Q: The target is an LRAT domain-containing protein from Euacanthomorphacea: MDPKKFDAEPGDLIEIDRWMYQHWAIYIGGEEVVNFAPPNGDIALEHPKGQVKREKIWEVVGNDKFKINNLLDDKYQPRERDIIVKDAVRMVGLELPYHLTFCNCEHFVTYIRYGIPESTQCFLRV

The starting design is a 68-residue minibinder: QEITRREFILANFLWSIRTLLKMIAEALKNGGFDGDFLERFFREFEETYEYVEEELEKTADEDDDDEQ

Backbone model:
Amino acid sequence: MDPKKFDAEPGDLIEIDRWMYQHWAIYIGGEEVVNFAPPNGDIALEHPKGQVKREKIWEVVGNDKFKINNLLDDKYQPRERDIIVKDAVRMVGLELPYHLTFCNCEHFVTYIRYGIPESTQCFLRV
Amino acid sequence: QEITRREFILANFLWSIRTLLKMIAEALKNGGFDGDFLERFFREFEETYEYVEEELEKTADEDDDDEQ
């Protein structure tokens, strides 16, 4: 339970290994993250929607492996950390269409950290 | 410099459409797709469009100054 070497900084991206797919979140400090996900982790077969939520990181991570992964830092300049956090929190409460195969959780975090509309490589992993 | 809710709503929609188009392109390279796939695609597009339209309408009031 104790994260002995959790040294994320606000604005860092957290990659959570859900075995068959990865989930993504933005660390905002205080052991909290903002992420875009279905309410209960369920994926409805029809009309799934997700919500941008502010959650405790350990509730999102659960028993899964996770790591800090600022995956596009080698290609793009990240935005300033306080701006990343401010914008992530601004999105809390939005309800938008969500589908696992569209990788909406990854797109959310990369859009906020980097400010770009470009795709990640999520499609290549599916 | 800030990303607004409206900008994210639109970015999410465009990303979803781009992803659907990539899935269609991949299906065409693999010999096509059946009618059930097309119906699900258009159904999801229509529903996504309705959600986006509703969310944009909500945030339009946030841009609005006061109302009488």

How does it sit?

A: Its opening loop lies against target R79, D87 and R90. Helix 1 runs from a hydrophobic patch around target M91, L94 and L96 to target F102, while helix 2 passes target P97. All structures, and every gain, loss or lack of change, are computed rather than measured.

Q: Taking that as the baseline, what do the binder mutations E2D, F8T and E47D do?

A: E2 forms a salt bridge with target R90, F8 sits in the hydrophobic patch, and E47 hydrogen-bonds to target H47. The variant is predicted to be deleterious. T8 loses target L96 and Y111, D47 loses its partner, and D2 pairs with target K86 but nears the acidic D87. Shortening probably costs useful contacts.

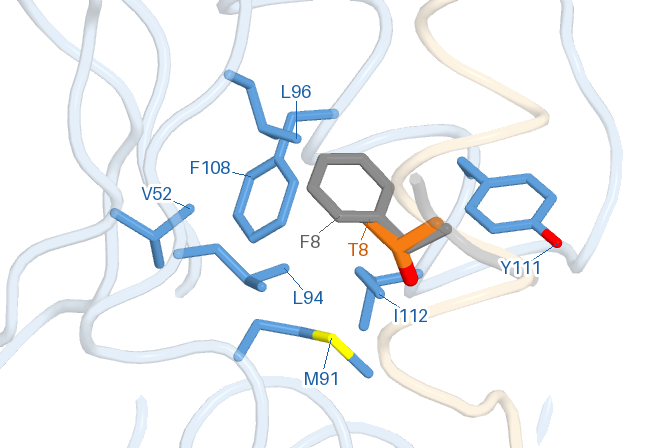
F8T beside target M91, L94 and F108, with the old side chain gray, the new orange and target residues blue. Here and below, any dashes link polar atoms that lie close in one sampled model; the text follows the consensus of the predictions, so the two can differ.

Q: What about I3L, E7Q and E47A?

A: Loop residue I3 nestles against target M91, Y111 and I112, E7 grazes target Y111, and E47 bonds to target H47. The predicted effect is negative. L3 trades target M91 for D87, Q7 stays peripheral, and A47 loses the hydrogen bond. Either loss could matter.

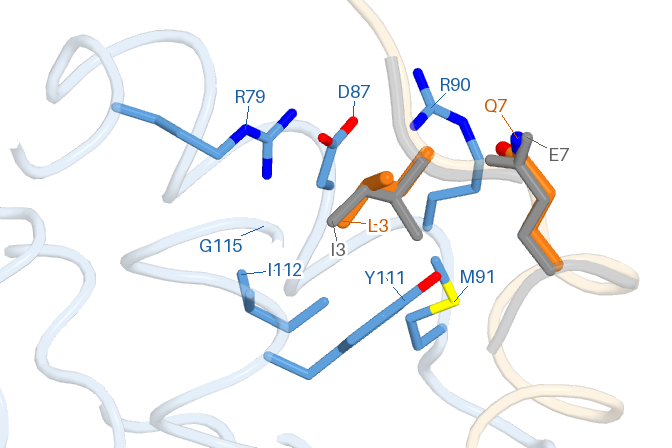
I3L and E7Q near target M91, Y111 and I112.

Q: And Q1E, R5W and Y51D?

A: Q1's backbone bonds to target R79, R5 bonds to the backbone of target R90 and V92, and Y51 rests on target K49 and P97. A weaker binder is expected. The pose shifts and those bonds disappear, which W5's hydrophobic contacts and D51's salt bridge with target K49 apparently cannot offset.

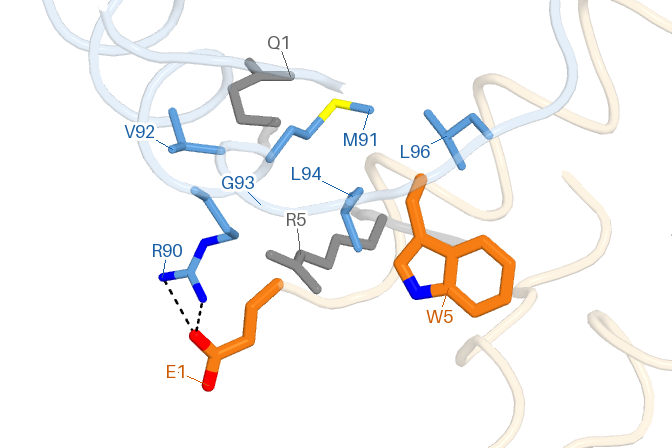
R5W and Q1E, with target R90, V92 and L94.

Q: How about F8E, W15S and R43E?

A: F8 occupies the hydrophobic patch, W15 meets target F102 and H107, and R43 has no steady partner. This is predicted to be strongly deleterious. No reliable pose emerges, though a charge among hydrophobic side chains is a plausible cause.

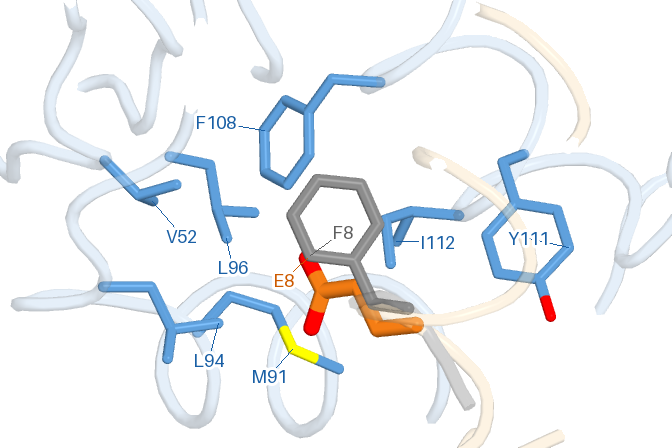
F8E overlaid on the baseline pose, near target M91, L96 and F108.

Q: What happens with I9F, E44R and E55M?

A: I9 touches target L94 and L96, E44 skims target H99 and F102, and E55 touches target L96. A much weaker binder is expected. Its placement is uncertain, so contacts cannot explain why.

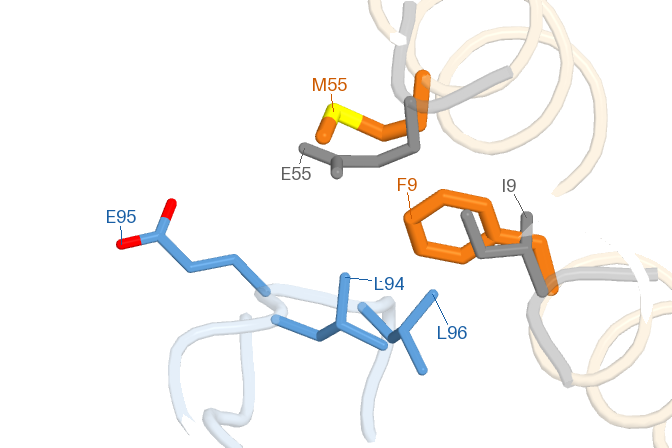
I9F and E55M beside target L94, E95 and L96.

Q: And N12F, T19Q and K58R?

A: In helix 1, N12 touches target L96 and T19 touches target F102; K58 in helix 2 lacks a steady partner. The variant is predicted to be beneficial and becomes the baseline. F12 reaches target F36, L96, P97 and N104, Q19 keeps its partner, and R58 bonds to target G93's backbone. The ring probably covers hydrophobic surface that asparagine cannot, though its contribution is not isolated.

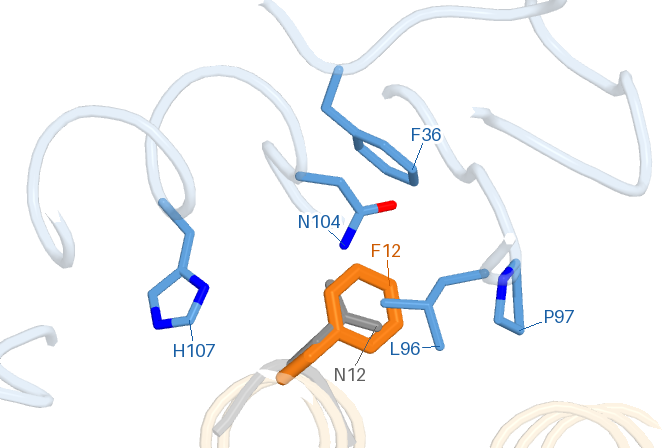
N12F among target F36, L96, P97 and N104.

Q: What do F12Y, S16R and E55Q do?

A: F12 holds its new site, S16 touches target F102, and E55 now lies along target L94 to L96, bonding to the backbone of target E95. The predicted effect is negative. Y12 and R16 gain hydrogen bonds to target P97 and H99, but Q55 hardly reaches the strand, and binder W15 and E44 lose their bonds. The losses seem to dominate.

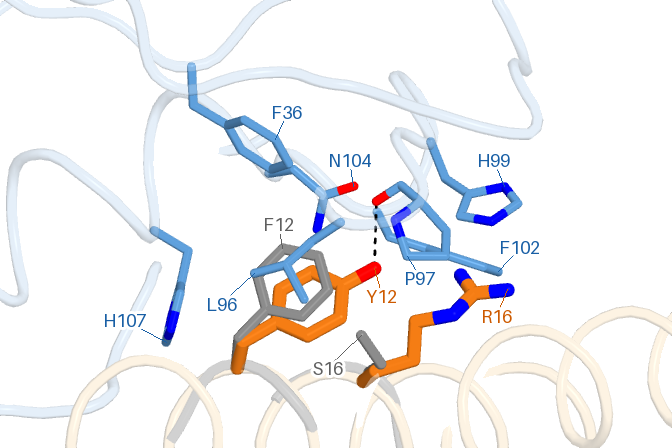
F12Y and S16R near target P97, H99 and F102.

Q: How about I3Q, F12I and E55R?

A: I3 and F12 cover hydrophobic surfaces, and E55 holds the target strand. These mutations are predicted to be strongly deleterious. Without a dependable pose, poorer packing is only a guess.

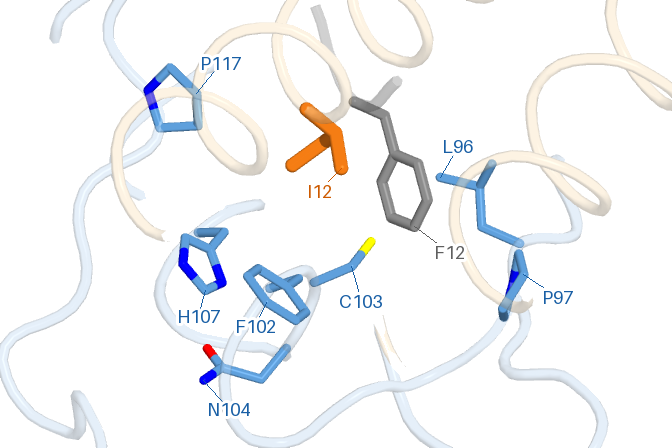
F12I near target L96, P97 and N104.

Q: And E7D, T48I and Y51Q?

A: E7 grazes target Y111, while in helix 2, T48 brushes target P97 and Y51 rests on it. A stronger binder is expected, and this becomes the baseline. I48 settles against target P97 and H99, while D7 and Q51 keep similar contacts. The larger, nonpolar isoleucine plausibly suits the proline ring, although all three change together.

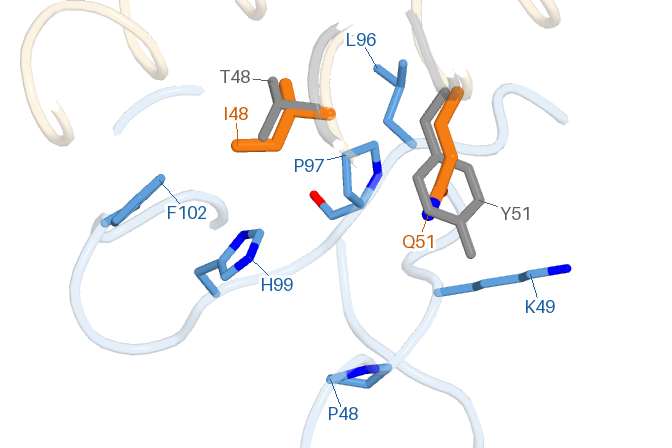
Y51Q and T48I near target K49, P97 and H99.

Q: What about Q1K, F12W and E55D?

A: Q1 bonds to target R79, F12 spans target F36, L96, P97 and N104, and E55 bonds to target E95. The predicted effect is strongly negative. K1 keeps its backbone bond, but D55 loses the strand bond. W12 bonds to target P97 yet loses F36 and N104, and binder I48 disengages. Tryptophan may be too bulky and aspartate too short.

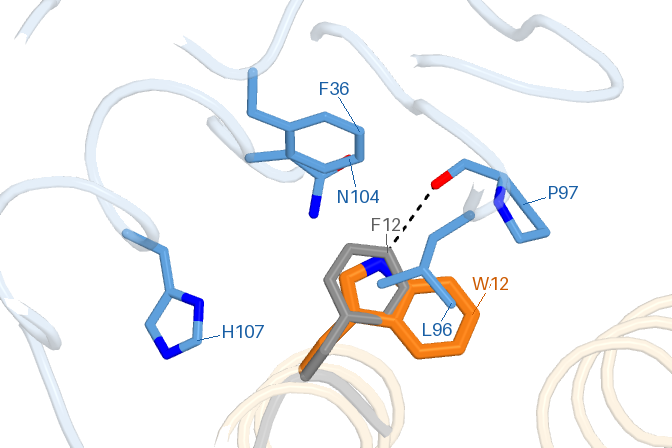
F12W among target F36, L96 and P97.

Q: And F12M, W15Y and E55K?

A: F12 and E55 sit as before, and W15 leans on target H107 while bonding to target F102's backbone. This is expected to be a much weaker binder. Y15 keeps both contacts, but M12 loses target P97 and K55 lacks the strand bond, making those two likelier causes.

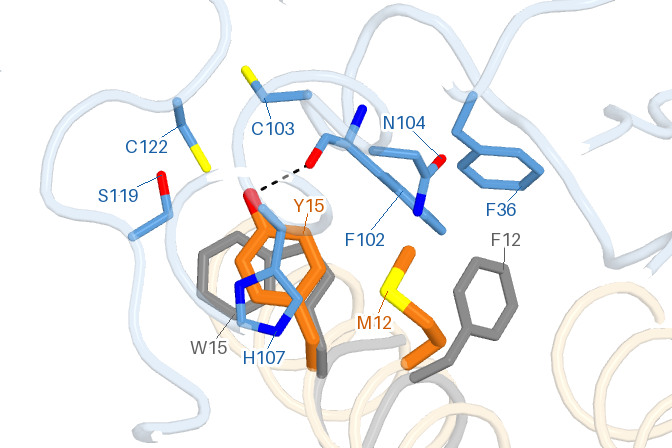
W15Y and F12M near target F36, F102 and H107.

Q: What do D7W, L20V and E55K do?

A: D7 grazes target Y111, L20 touches target F102, and E55 holds the strand. The variant is predicted to be strongly deleterious. W7 and V20 keep similar contacts, while K55 again lacks the backbone bond. That bond may matter more than placing a positive charge near target E95.

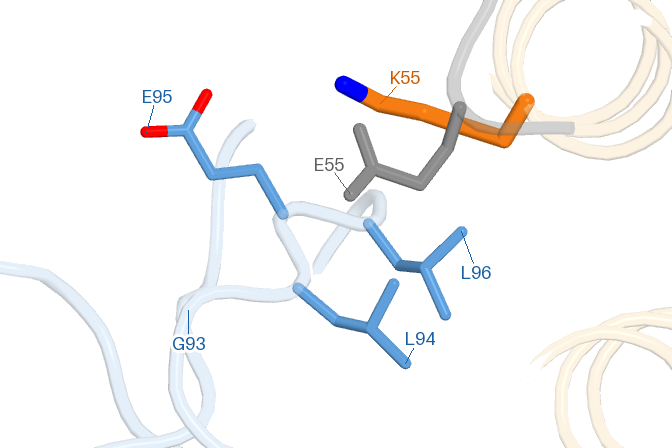
E55K beside target L94, E95 and L96.

Q: How about F12H, W15F and E44D?

A: F12 sits by target P97, W15 bonds to target F102, and E44 bonds to target H99. The predicted effect is neutral, so the baseline stays. H12 keeps phenylalanine's partners and bonds to target P97's backbone, while F15 still touches target H107. The bonds lost at binder positions 15 and 44 may be dispensable or compensated.

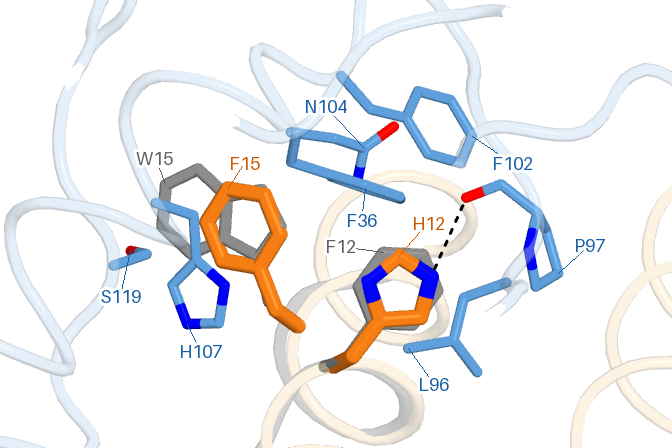
F12H and W15F near target P97, F102 and H107.

Q: And E2Q, R5K and M23I?

A: E2 pairs with target R90, R5 bonds to the nearby target backbone, and M23 touches target F102. Essentially unchanged binding is expected. The salt bridge and those bonds go, but K5 still lies on target M91 and L94, and I23 on target F102. Packing may matter more here.

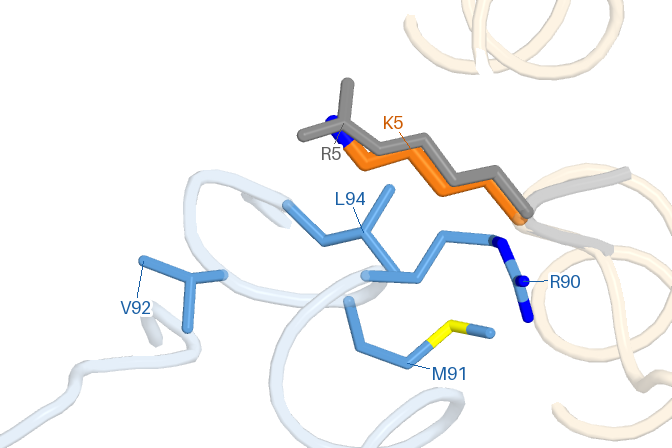
R5K beside target R90, M91 and L94.

Q: What about F8Y, A11H and S16N?

A: F8 fills the patch, A11 touches target Y111, and S16 touches target F102. These are predicted to be neutral. Y8 adds target H107 and N16 bonds to target N104. The old contacts survive, which probably explains the tolerance.

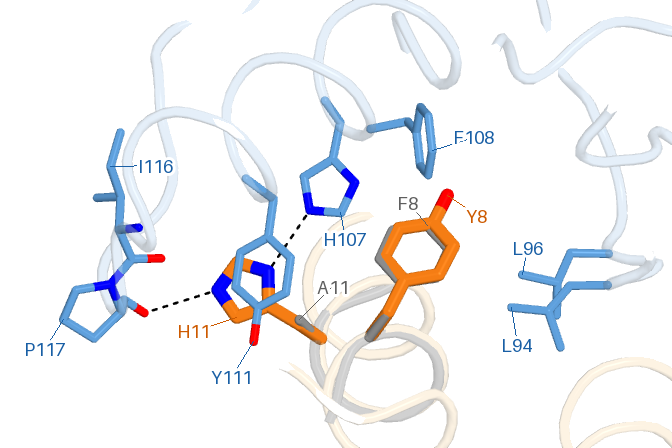
F8Y and A11H near target H107, F108 and Y111.

Q: And E2P, F12H and S16N?

A: The old residues meet target R90, P97 and F102, respectively. Again the predicted effect is neutral. H12 and N16 repeat their hydrogen bonds, P2 gives up the salt bridge, and binder I48 loses target H99. Histidine's flat ring seems an adequate substitute for phenylalanine.

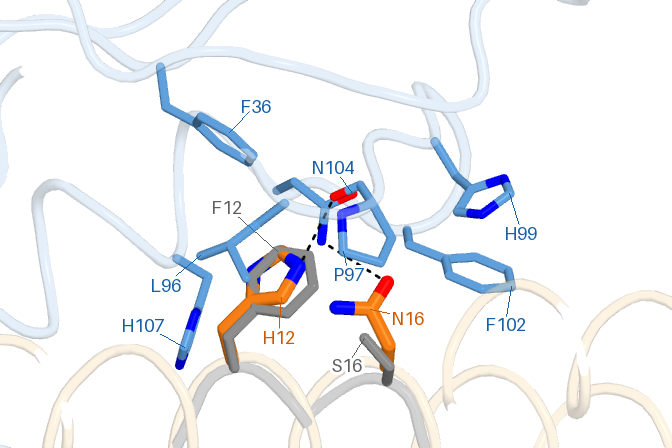
F12H and S16N near target P97, F102 and N104.

Q: What happens with E2W, W15I and I48M?

A: E2 pairs with target R90, W15 meets target F102 and H107, and I48 covers target P97 and H99. A much weaker binder is expected. W2 makes only glancing contact, I15 trades the target F102 bond for contact with P117, and M48 loses target H99. Since position 2 tolerates other changes, the missing ring or altered helix 2 packing seems likelier to blame.

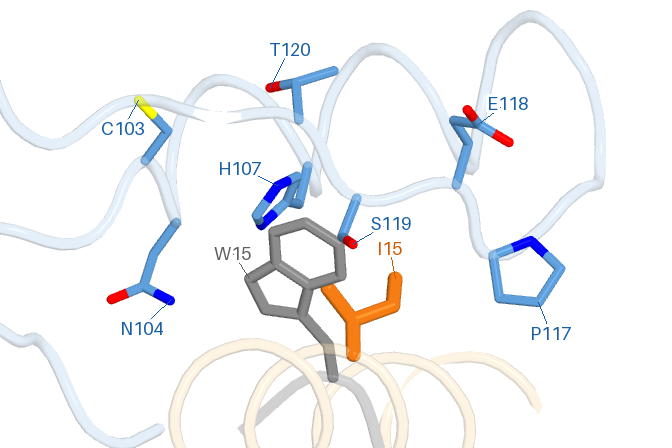
W15I near target H107, P117 and S119.

Q: How about R5E, F8Y and E55M?

A: R5 and E55 bond to the target backbone, and F8 fills the patch. The predicted effect is strongly negative, with no trustworthy pose. Because F8Y is tolerated in another variant, suspicion falls on the charge reversal and the loss of E55.

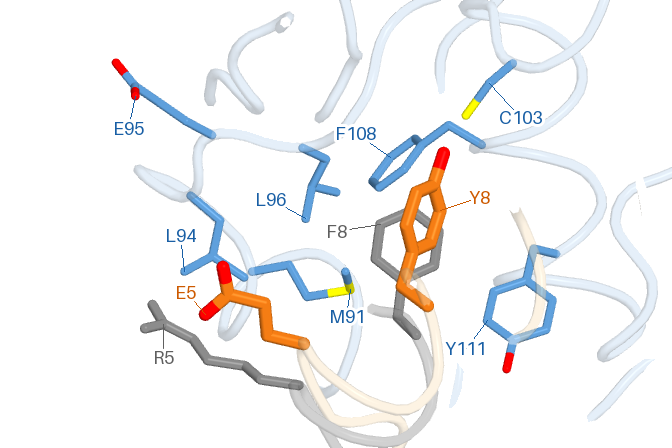
F8Y and R5E near target M91, L94 and F108.

Q: And F8V, W15S and S16M?

A: F8 fills the patch, while W15 and S16 meet target F102. The variant is predicted to be strongly deleterious. V8 loses target L96 and F108, S15 bonds to target H107 instead of F102, and M16 adds target P97. Small side chains probably cannot replace the two rings.

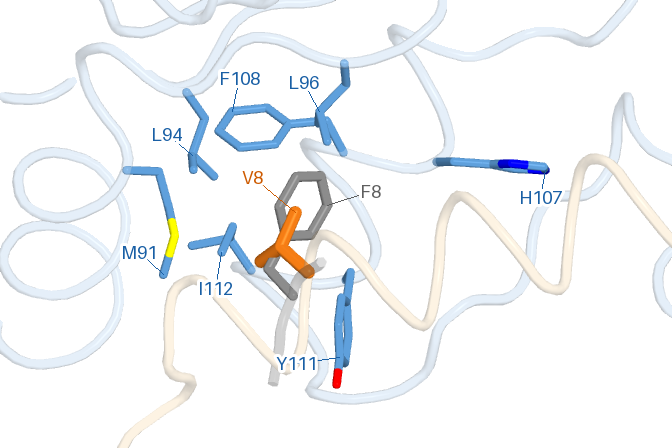
F8V among target M91, L96, F108 and Y111.

Q: Which design is best overall?

A: The baseline carrying N12F, T19Q, K58R, E7D, T48I and Y51Q, expected to be a much stronger binder than the start: QEITRRDFILAFFLWSIRQLLKMIAEALKNGGFDGDFLERFFREFEEIYEQVEEELERTADEDDDDEQ

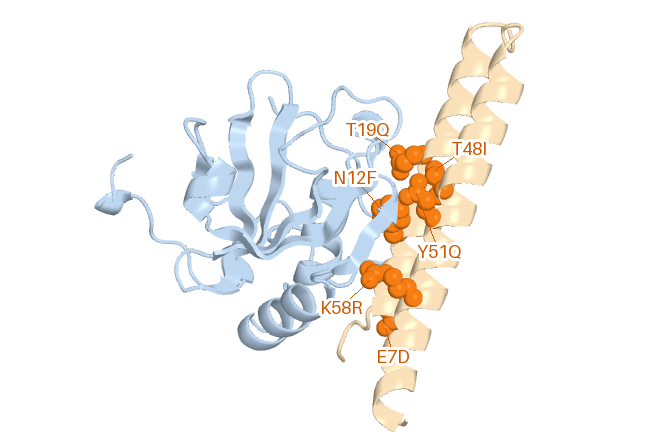
The final complex, with the target pale blue, the binder pale orange and mutated side chains as orange spheres.

Q: What does this target want from a binder?

A: The predictions favor aromatic rings along helix 1: phenylalanine or tyrosine at 8 for the hydrophobic patch, phenylalanine or histidine at 12 by target F36 and P97, and tryptophan or phenylalanine at 15 against target H107. They also favor binder I3, a long, positive side chain at 5, I48 against target P97, and E55 and R58 bonding to the target strand's backbone.

They disfavor small or acidic residues at 8, nonaromatic ones at 15, and possibly shortening E47. Every variant replacing E55 is predicted to be weaker, which also clouds the verdict on other residues tried at 12. Because the mutations come in groups, each preference remains an inference.